# Shaping a nanobody against a GrpB family protein

The starting design is a 114-residue nanobody (VHH) modelled against a GrpB family protein from Mammaliicoccus. Structures and outcomes alike are computed predictions, not measurements.

Target sequence: MEVRLSDFDKDWRNMYLEECKIIKSILEDEVISFEHFGSTSIEGMKAKPVIDMMVIVKNIEKIDLFNDEFLSKGYDLAGEWGIKGRRLIRKGGINRTHHIHIYEQSNPER

Starting design: DVQLQESGGGLVQAGGSLRLSCAASGSVDDLTHMGWWRQAPGKEREFVARISKRGSTFLADSVKGRFTISIDSAENTLALQMNRLKPEDTAVYYCFAMNDNVYWGQGTQVTVSS

Folding the sequences together gives this model.
Amino acid sequence: MEVRLSDFDKDWRNMYLEECKIIKSILEDEVISFEHFGSTSIEGMKAKPVIDMMVIVKNIEKIDLFNDEFLSKGYDLAGEWGIKGRRLIRKGGINRTHHIHIYEQSNPER
Amino acid sequence: DVQLQESGGGLVQAGGSLRLSCAASGSVDDLTHMGWWRQAPGKEREFVARISKRGSTFLADSVKGRFTISIDSAENTLALQMNRLKPEDTAVYYCFAMNDNVYWGQGTQVTVSS
């Protein structure tokens, strides 16, 4: 698991960073912060190649006004998906690459 | 607080053009986005076009190439130029604007006859 695992970890970080740029280009000043989490954020850990990331925004209900732009960039919109006040968006279709969890800063469920 | 007033709707034949305007008044200096949504009878409100304070525009796929969104700086009004109109464009068109809040106009009817 030497070279392949290390290279895979670098790819996961780059995938996270590139996705941050795309989301920032859509939401602009609504974004407060990004966070990479889950097993793909831990160097050296063997994991499924799905990037878990958190996006903290000022007003979660405003995010719904950007749904068409997310769709145009290839995201799938899952709504709250069981967590009140969250918006879950996903990328990669059947070969999922990203789970993006969008929360308002004050949301206690995050 | 912001008030939005749409104008320019009406009846037009398919293939024709209309220009919608939206006048914003009140506390307009901190608006970050303005745009248009529309709602046909019995359907959900759908996105049409948006422009940001940085000049970035985004249009729904169904209107790309036919509609243009702009802000007229001399009049401080939002405009939607609608060309090559189709009967499926028939709807009430709502102006929206946002800062920390979201504001909606009362709507203007656009009817495209075949």

Residues are numbered sequentially along each chain, not by an antibody scheme.

The nanobody sits against a helical stretch of the target and a neighbouring loop. Its framework residues W37 and W104 rest on target L65, and F47 on D68. CDR1's H33 touches target F66, while CDR3's M98, N99 and V102 gather around K62 and L65. In CDR2, R50 and R54 form salt bridges with target E69 and D29 respectively, and F58 lies along the helix.

Each design is made from the best so far, the incumbent, and compared with it. Mutations are always in the binder.

## Design 1

Q: CDR2's S52 only grazes target E28. What does S52T do?

A: The design comes out behind in the prediction, and the starting design remains the incumbent. The model finds no reliable binding arrangement. Threonine keeps the hydroxyl but adds a methyl group, so space here may be tight.

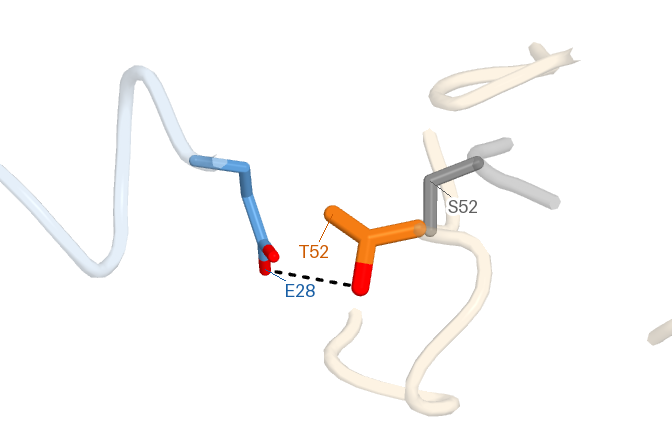
S52T near target E28, with the old side chain gray, the new one orange and target residues blue. Here and below, any dashes link polar atoms that lie close in one sampled model; some don't hold up in repeat predictions, and the text doesn't count them.

## Design 2

Q: CDR1's H33 rests against target F66. How does H33F fare?

A: It comes out ahead in the prediction and becomes the incumbent. F33 keeps the F66 contact and also reaches target E28. A nonpolar ring probably suits the aromatic F66 better than a polar imidazole does.

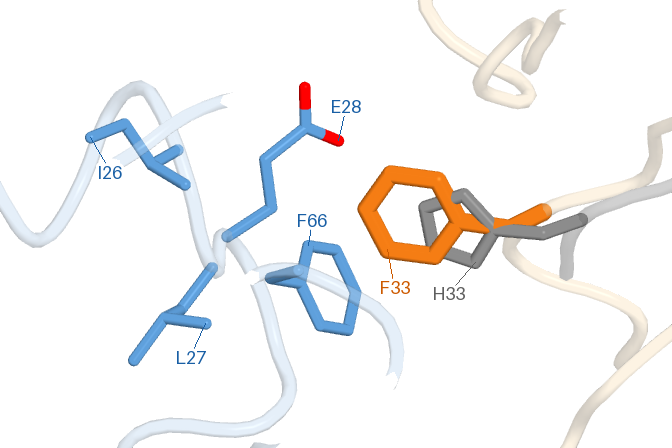
H33F with target I26, L27, E28 and F66.

## Design 3

Q: R50 pairs with target E69, leans on F66 and hydrogen-bonds to the L65 backbone. S56 brushes target E28, and CDR3's D100 brushes N59 and K62. What follows from R50G, S56E and D100L?

A: The prediction puts this design far behind, with no dependable placement. Glycine cannot do arginine's jobs, and E56 brings negative charge near the acidic E28. Either could hurt, but the mutations are not separated.

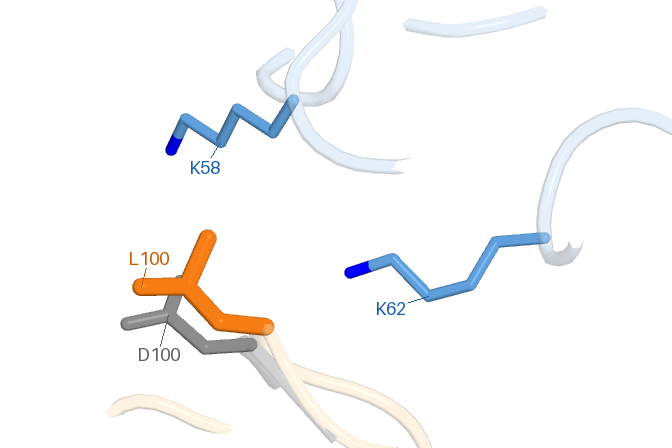
D100L, with the variant laid onto the earlier design's pose beside target K58 and K62.

## Design 4

Q: F33 lies against target E28 and F66. What happens with F33K?

A: The design falls far behind in the prediction. K33 forms a salt bridge with E28 and still touches F66, but binder R54 loses its salt bridge to D29. The new charge pair apparently cannot repay the loss of the ring and that neighbouring interaction.

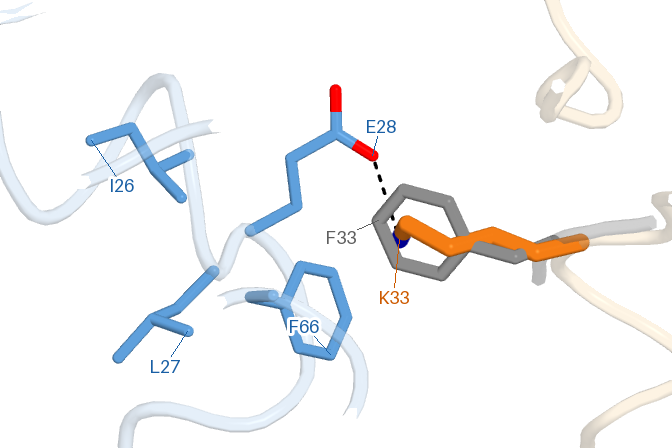
F33K with target I26, L27, E28 and F66.

## Design 5

Q: CDR2's G55 has no lasting target contact, and N99 hydrogen-bonds through its backbone to target K62. How do G55L and N99L compare?

A: Together they come out ahead in the prediction, giving a new incumbent. L55 makes no lasting contact either, and L99 keeps the backbone bond. The gains appear in CDR1, where T32 now meets target E30 and F33 extends to L27 and E30. The loops may settle differently, though neither mutation can be credited alone.

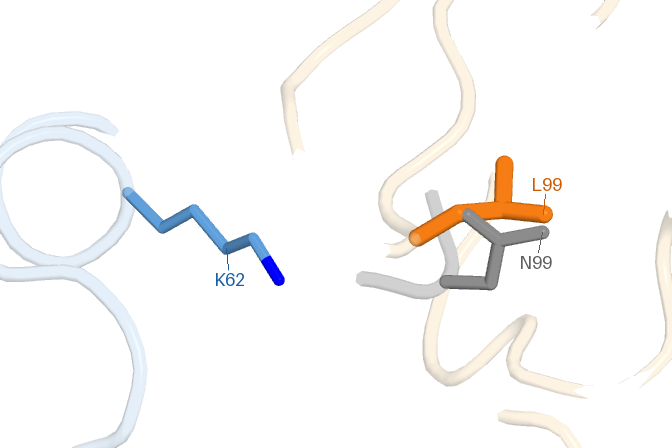
N99L beside target K62.

## Design 6

Q: F33 now touches target L27, E28, E30 and F66, and D100's backbone hydrogen-bonds to N59. What comes of F33R with D100S?

A: This pair lands far behind in the prediction, and the model cannot place it convincingly. Arginine may suit the nonpolar L27 and F66 as poorly as lysine seems to, but D100S could contribute.

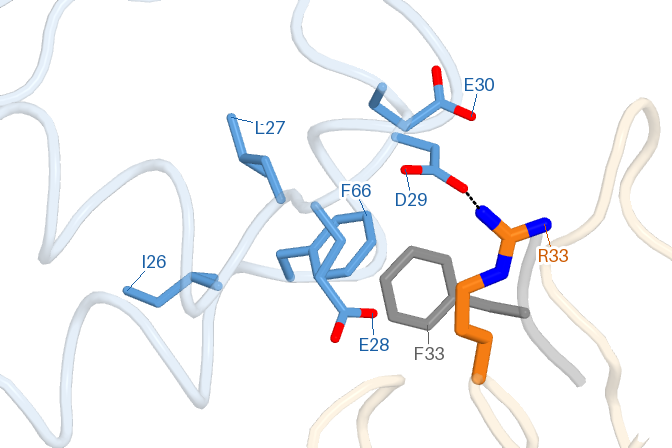
F33R with target I26, L27, E28, D29, E30 and F66.

## Design 7

Q: F33 spans target L27, E28, E30 and F66, while S52 now hydrogen-bonds to E28. What about F33V and S52I?

A: In the prediction, the design trails far behind and has no trustworthy binding arrangement. Valine lacks the ring's reach, and isoleucine removes a hydroxyl while adding bulk where threonine already fared worse. Both are plausible causes.

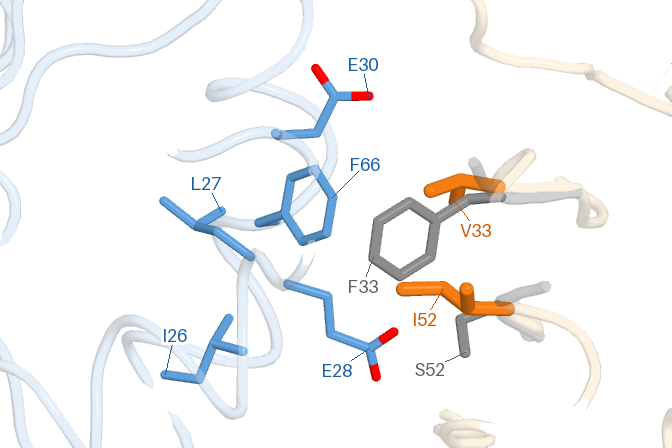
F33V and S52I, with the variant laid onto the earlier design's pose beside target I26, L27, E28, E30 and F66.

## Design 8

Q: In the incumbent, S56 hydrogen-bonds to target E28. What does S56N change?

A: It comes out about level in the prediction, so the incumbent stays. N56 also hydrogen-bonds to E28, suggesting that an amide can stand in for the hydroxyl.

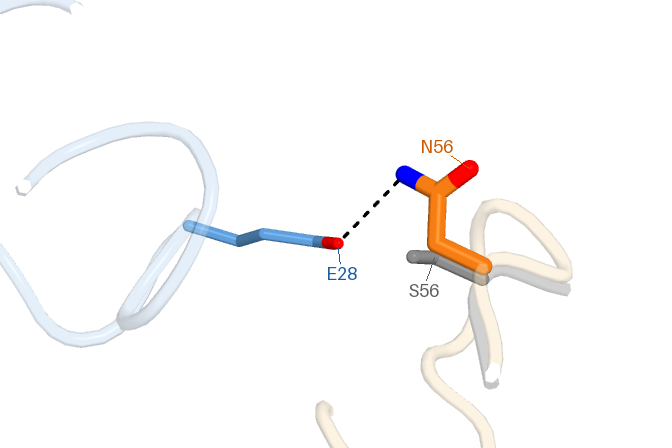
S56N beside target E28.

## Design 9

Q: F33 contacts target L27, E28, E30 and F66, and S56 bonds to E28. Where do F33S and S56A leave the design?

A: They leave it far behind in the prediction. S33 holds no steady contact, A56 only skims E28, and binder T32 loses E30. R50's hydrogen bond moves from the target's L65 backbone to that of I26, and D100 gains a backbone bond to K62. Removing the ring probably lets the interface shift, though S56A may share the blame.

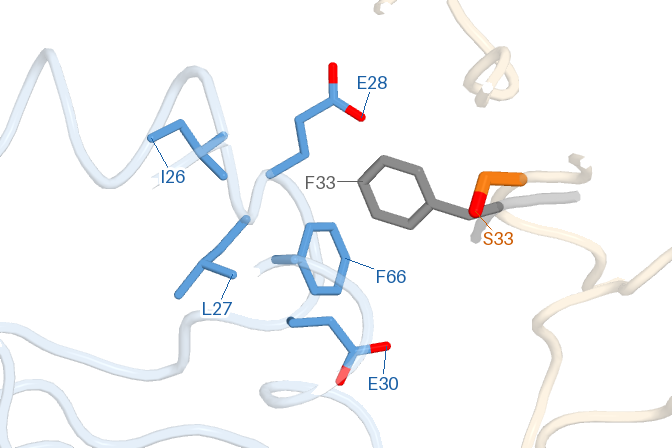
F33S with target I26, L27, E28, E30 and F66.

## Design 10

Q: R54 touches target E28 and forms a salt bridge with D29. In CDR3, F96 has no steady contact and N101 grazes target N59 and K62. How do R54Y, F96Y and N101K fare?

A: The design moves ahead in the prediction and takes over as incumbent. Y54 lies against D29 and hydrogen-bonds to it, Y96 reaches target L65, and K101 remains peripheral. S56 loses its bond to E28. The tyrosines' new contacts may outweigh the lost interactions, but no single mutation is isolated.

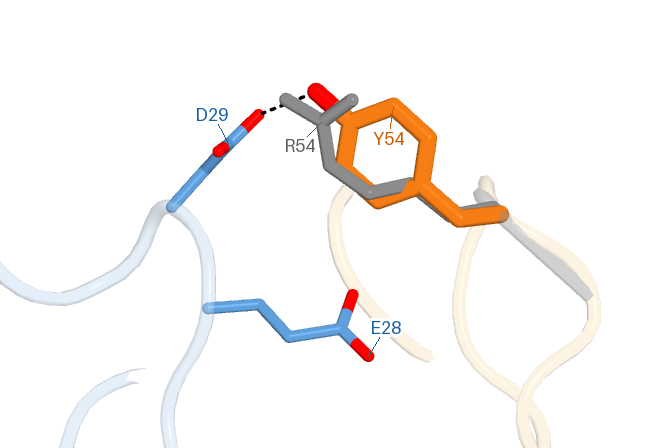
R54Y with target E28 and D29.

## Design 11

Q: F33 covers target L27, E28, E30 and F66, and M98 sits against K62, L65 and F66. What results from F33I and M98W?

A: The prediction places the pair far behind. I33 touches only K62 and F66, while W98 leaves F66 and meets N59, E61, K62 and L65. Binder T32 swaps its hydrogen bond from E30 to K62, and S56 regains E28. However, W37 loses L65 and L99 loses its K62 bond. The altered shapes seem to shift the binder out of its earlier fit.

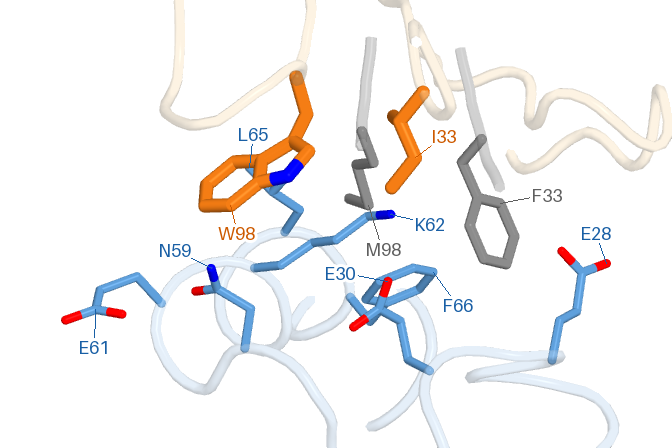
M98W and F33I with target E28, E30, N59, E61, K62, L65 and F66.

## Design 12

Q: S56 skims target E28, Y96 rests on L65, and D100's backbone bonds to N59. What is the effect of S56F, Y96G and D100E?

A: The design drops far behind in the prediction, with no credible docking. Glycine gives up the side chain that meets L65 and may loosen the base of CDR3, although the other mutations could matter too.

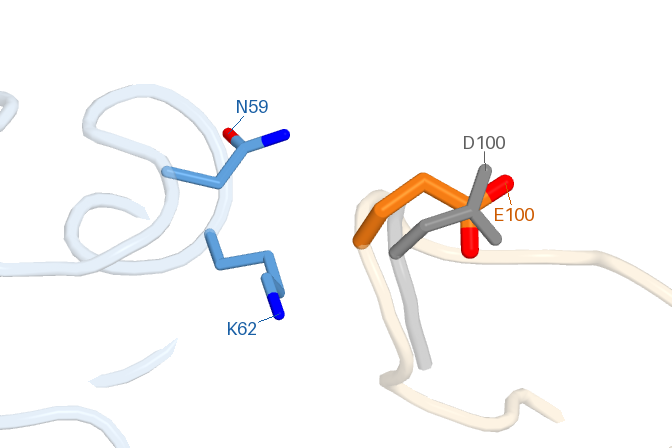
D100E, with the variant laid onto the earlier design's pose beside target N59 and K62.

## Design 13

Q: S56 has only a glancing contact with target E28. How does S56Q compare?

A: The two are roughly even in the prediction, and the incumbent is kept. Q56 touches E28 just as lightly. Along with S56N, this suggests that the position accepts neutral polar side chains without much gain.

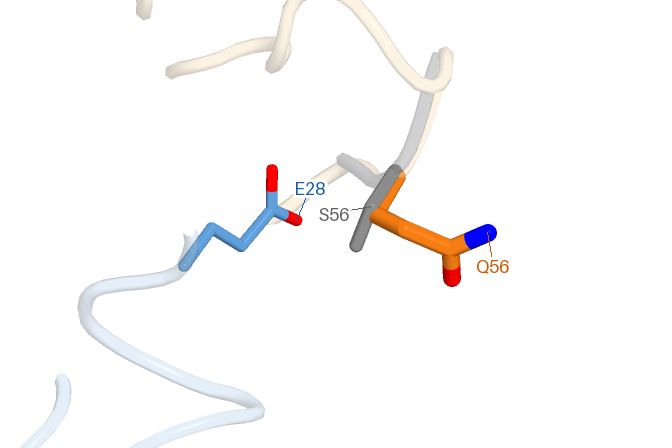
S56Q beside target E28.

## Design 14

Q: F33 meets target L27, E28, E30 and F66, while R50 engages E69, F66 and the L65 backbone. What do F33Y and R50Y bring?

A: They put the design far behind in the prediction, and its placement is uncertain. Y50 cannot form a salt bridge with E69, and Y33's hydroxyl may crowd its surroundings. Their separate effects are unknown.

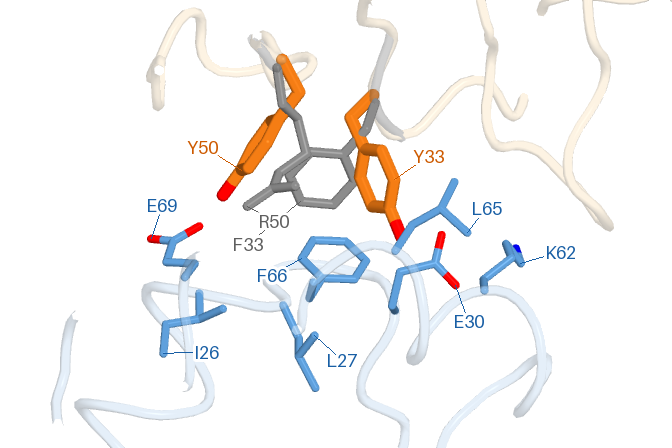
F33Y and R50Y, with the variant laid onto the earlier design's pose beside target I26, L27, E30, K62, L65, F66 and E69.

## Design 15

Q: T32 touches and hydrogen-bonds to target E30, R50 engages L65, F66 and E69, and F58 lies along D68, E69 and S72. What happens with T32I, R50I and F58Y?

A: This combination finishes far behind in the prediction, without a reliable pose. Both isoleucines remove polar partners of target glutamates, a likely cost. F58Y cannot be judged separately.

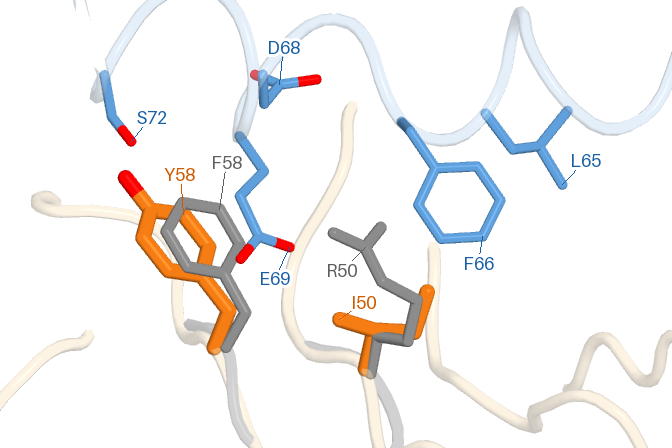
F58Y and R50I, with the variant laid onto the earlier design's pose beside target L65, F66, D68, E69 and S72.

## Design 16

Q: F33 rests on target L27, E28, E30 and F66, S56 brushes E28, and L99's backbone bonds to K62. How do F33W, S56R and L99I fare?

A: Far behind is where the prediction puts them, with no settled arrangement on the target. Tryptophan may be too large for position 33, but there are no dependable contacts to show which mutation is responsible.

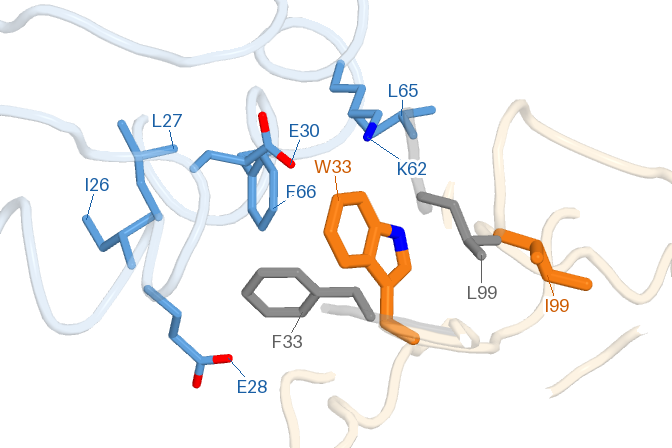
F33W and L99I with target I26, L27, E28, E30, K62, L65 and F66.

## Design 17

Q: Y54 lies against target D29 and hydrogen-bonds to it. What does Y54N do?

A: It comes out far behind in the prediction, and the model no longer places the binder with confidence. Asparagine can donate hydrogen bonds, but it is shorter than tyrosine or the earlier arginine. Reach and contact surface therefore seem to matter here.

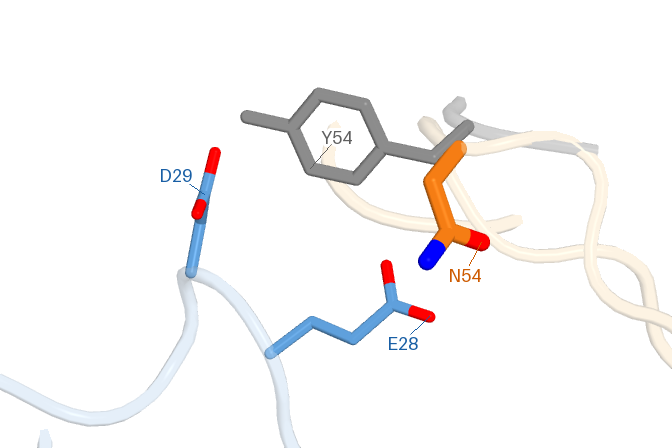
Y54N, with the variant laid onto the earlier design's pose beside target E28 and D29.

## The final design

The best overall is design 10, which carries H33F, R54Y, G55L, F96Y, N99L and N101K. It comes out far ahead of the start in the prediction, with a confidently modelled interface.

Final sequence: DVQLQESGGGLVQAGGSLRLSCAASGSVDDLTFMGWWRQAPGKEREFVARISKYLSTFLADSVKGRFTISIDSAENTLALQMNRLKPEDTAVYYCYAMLDKVYWGQGTQVTVSS

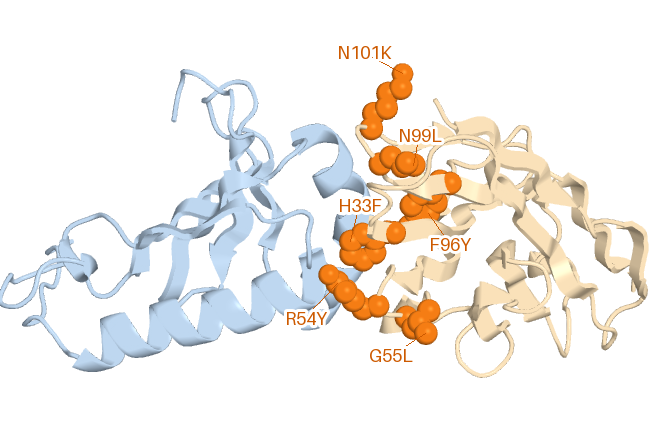
The whole final complex, with the target pale blue, the binder pale orange and side chains that differ from the start as orange spheres.

## What this target wants

The predictions favor nonpolar cover for target L65 and F66. Binder F33 links F66 to L27, E28 and E30, and phenylalanine is the best residue tried there. M98 touches both L65 and F66, while W37, Y96, V102 and W104 surround L65. F47 and F58 extend the contact farther along the helix.

Around this patch, the predictions favor polar partners for the target's acids: binder T32 for E30, a small S52 for E28, K53 and a long Y54 for D29, and R50 for E69. Every design replacing R50 falls far behind, though always alongside other mutations. Binder positions 99 and 100 bond to target K62 and N59 through their backbones, and position 56 accepts serine, asparagine or glutamine about equally.

The clearest things to avoid, on these predictions, are lysine at 33, even with its salt bridge, a branched side chain at 52, and shortening Y54 to asparagine.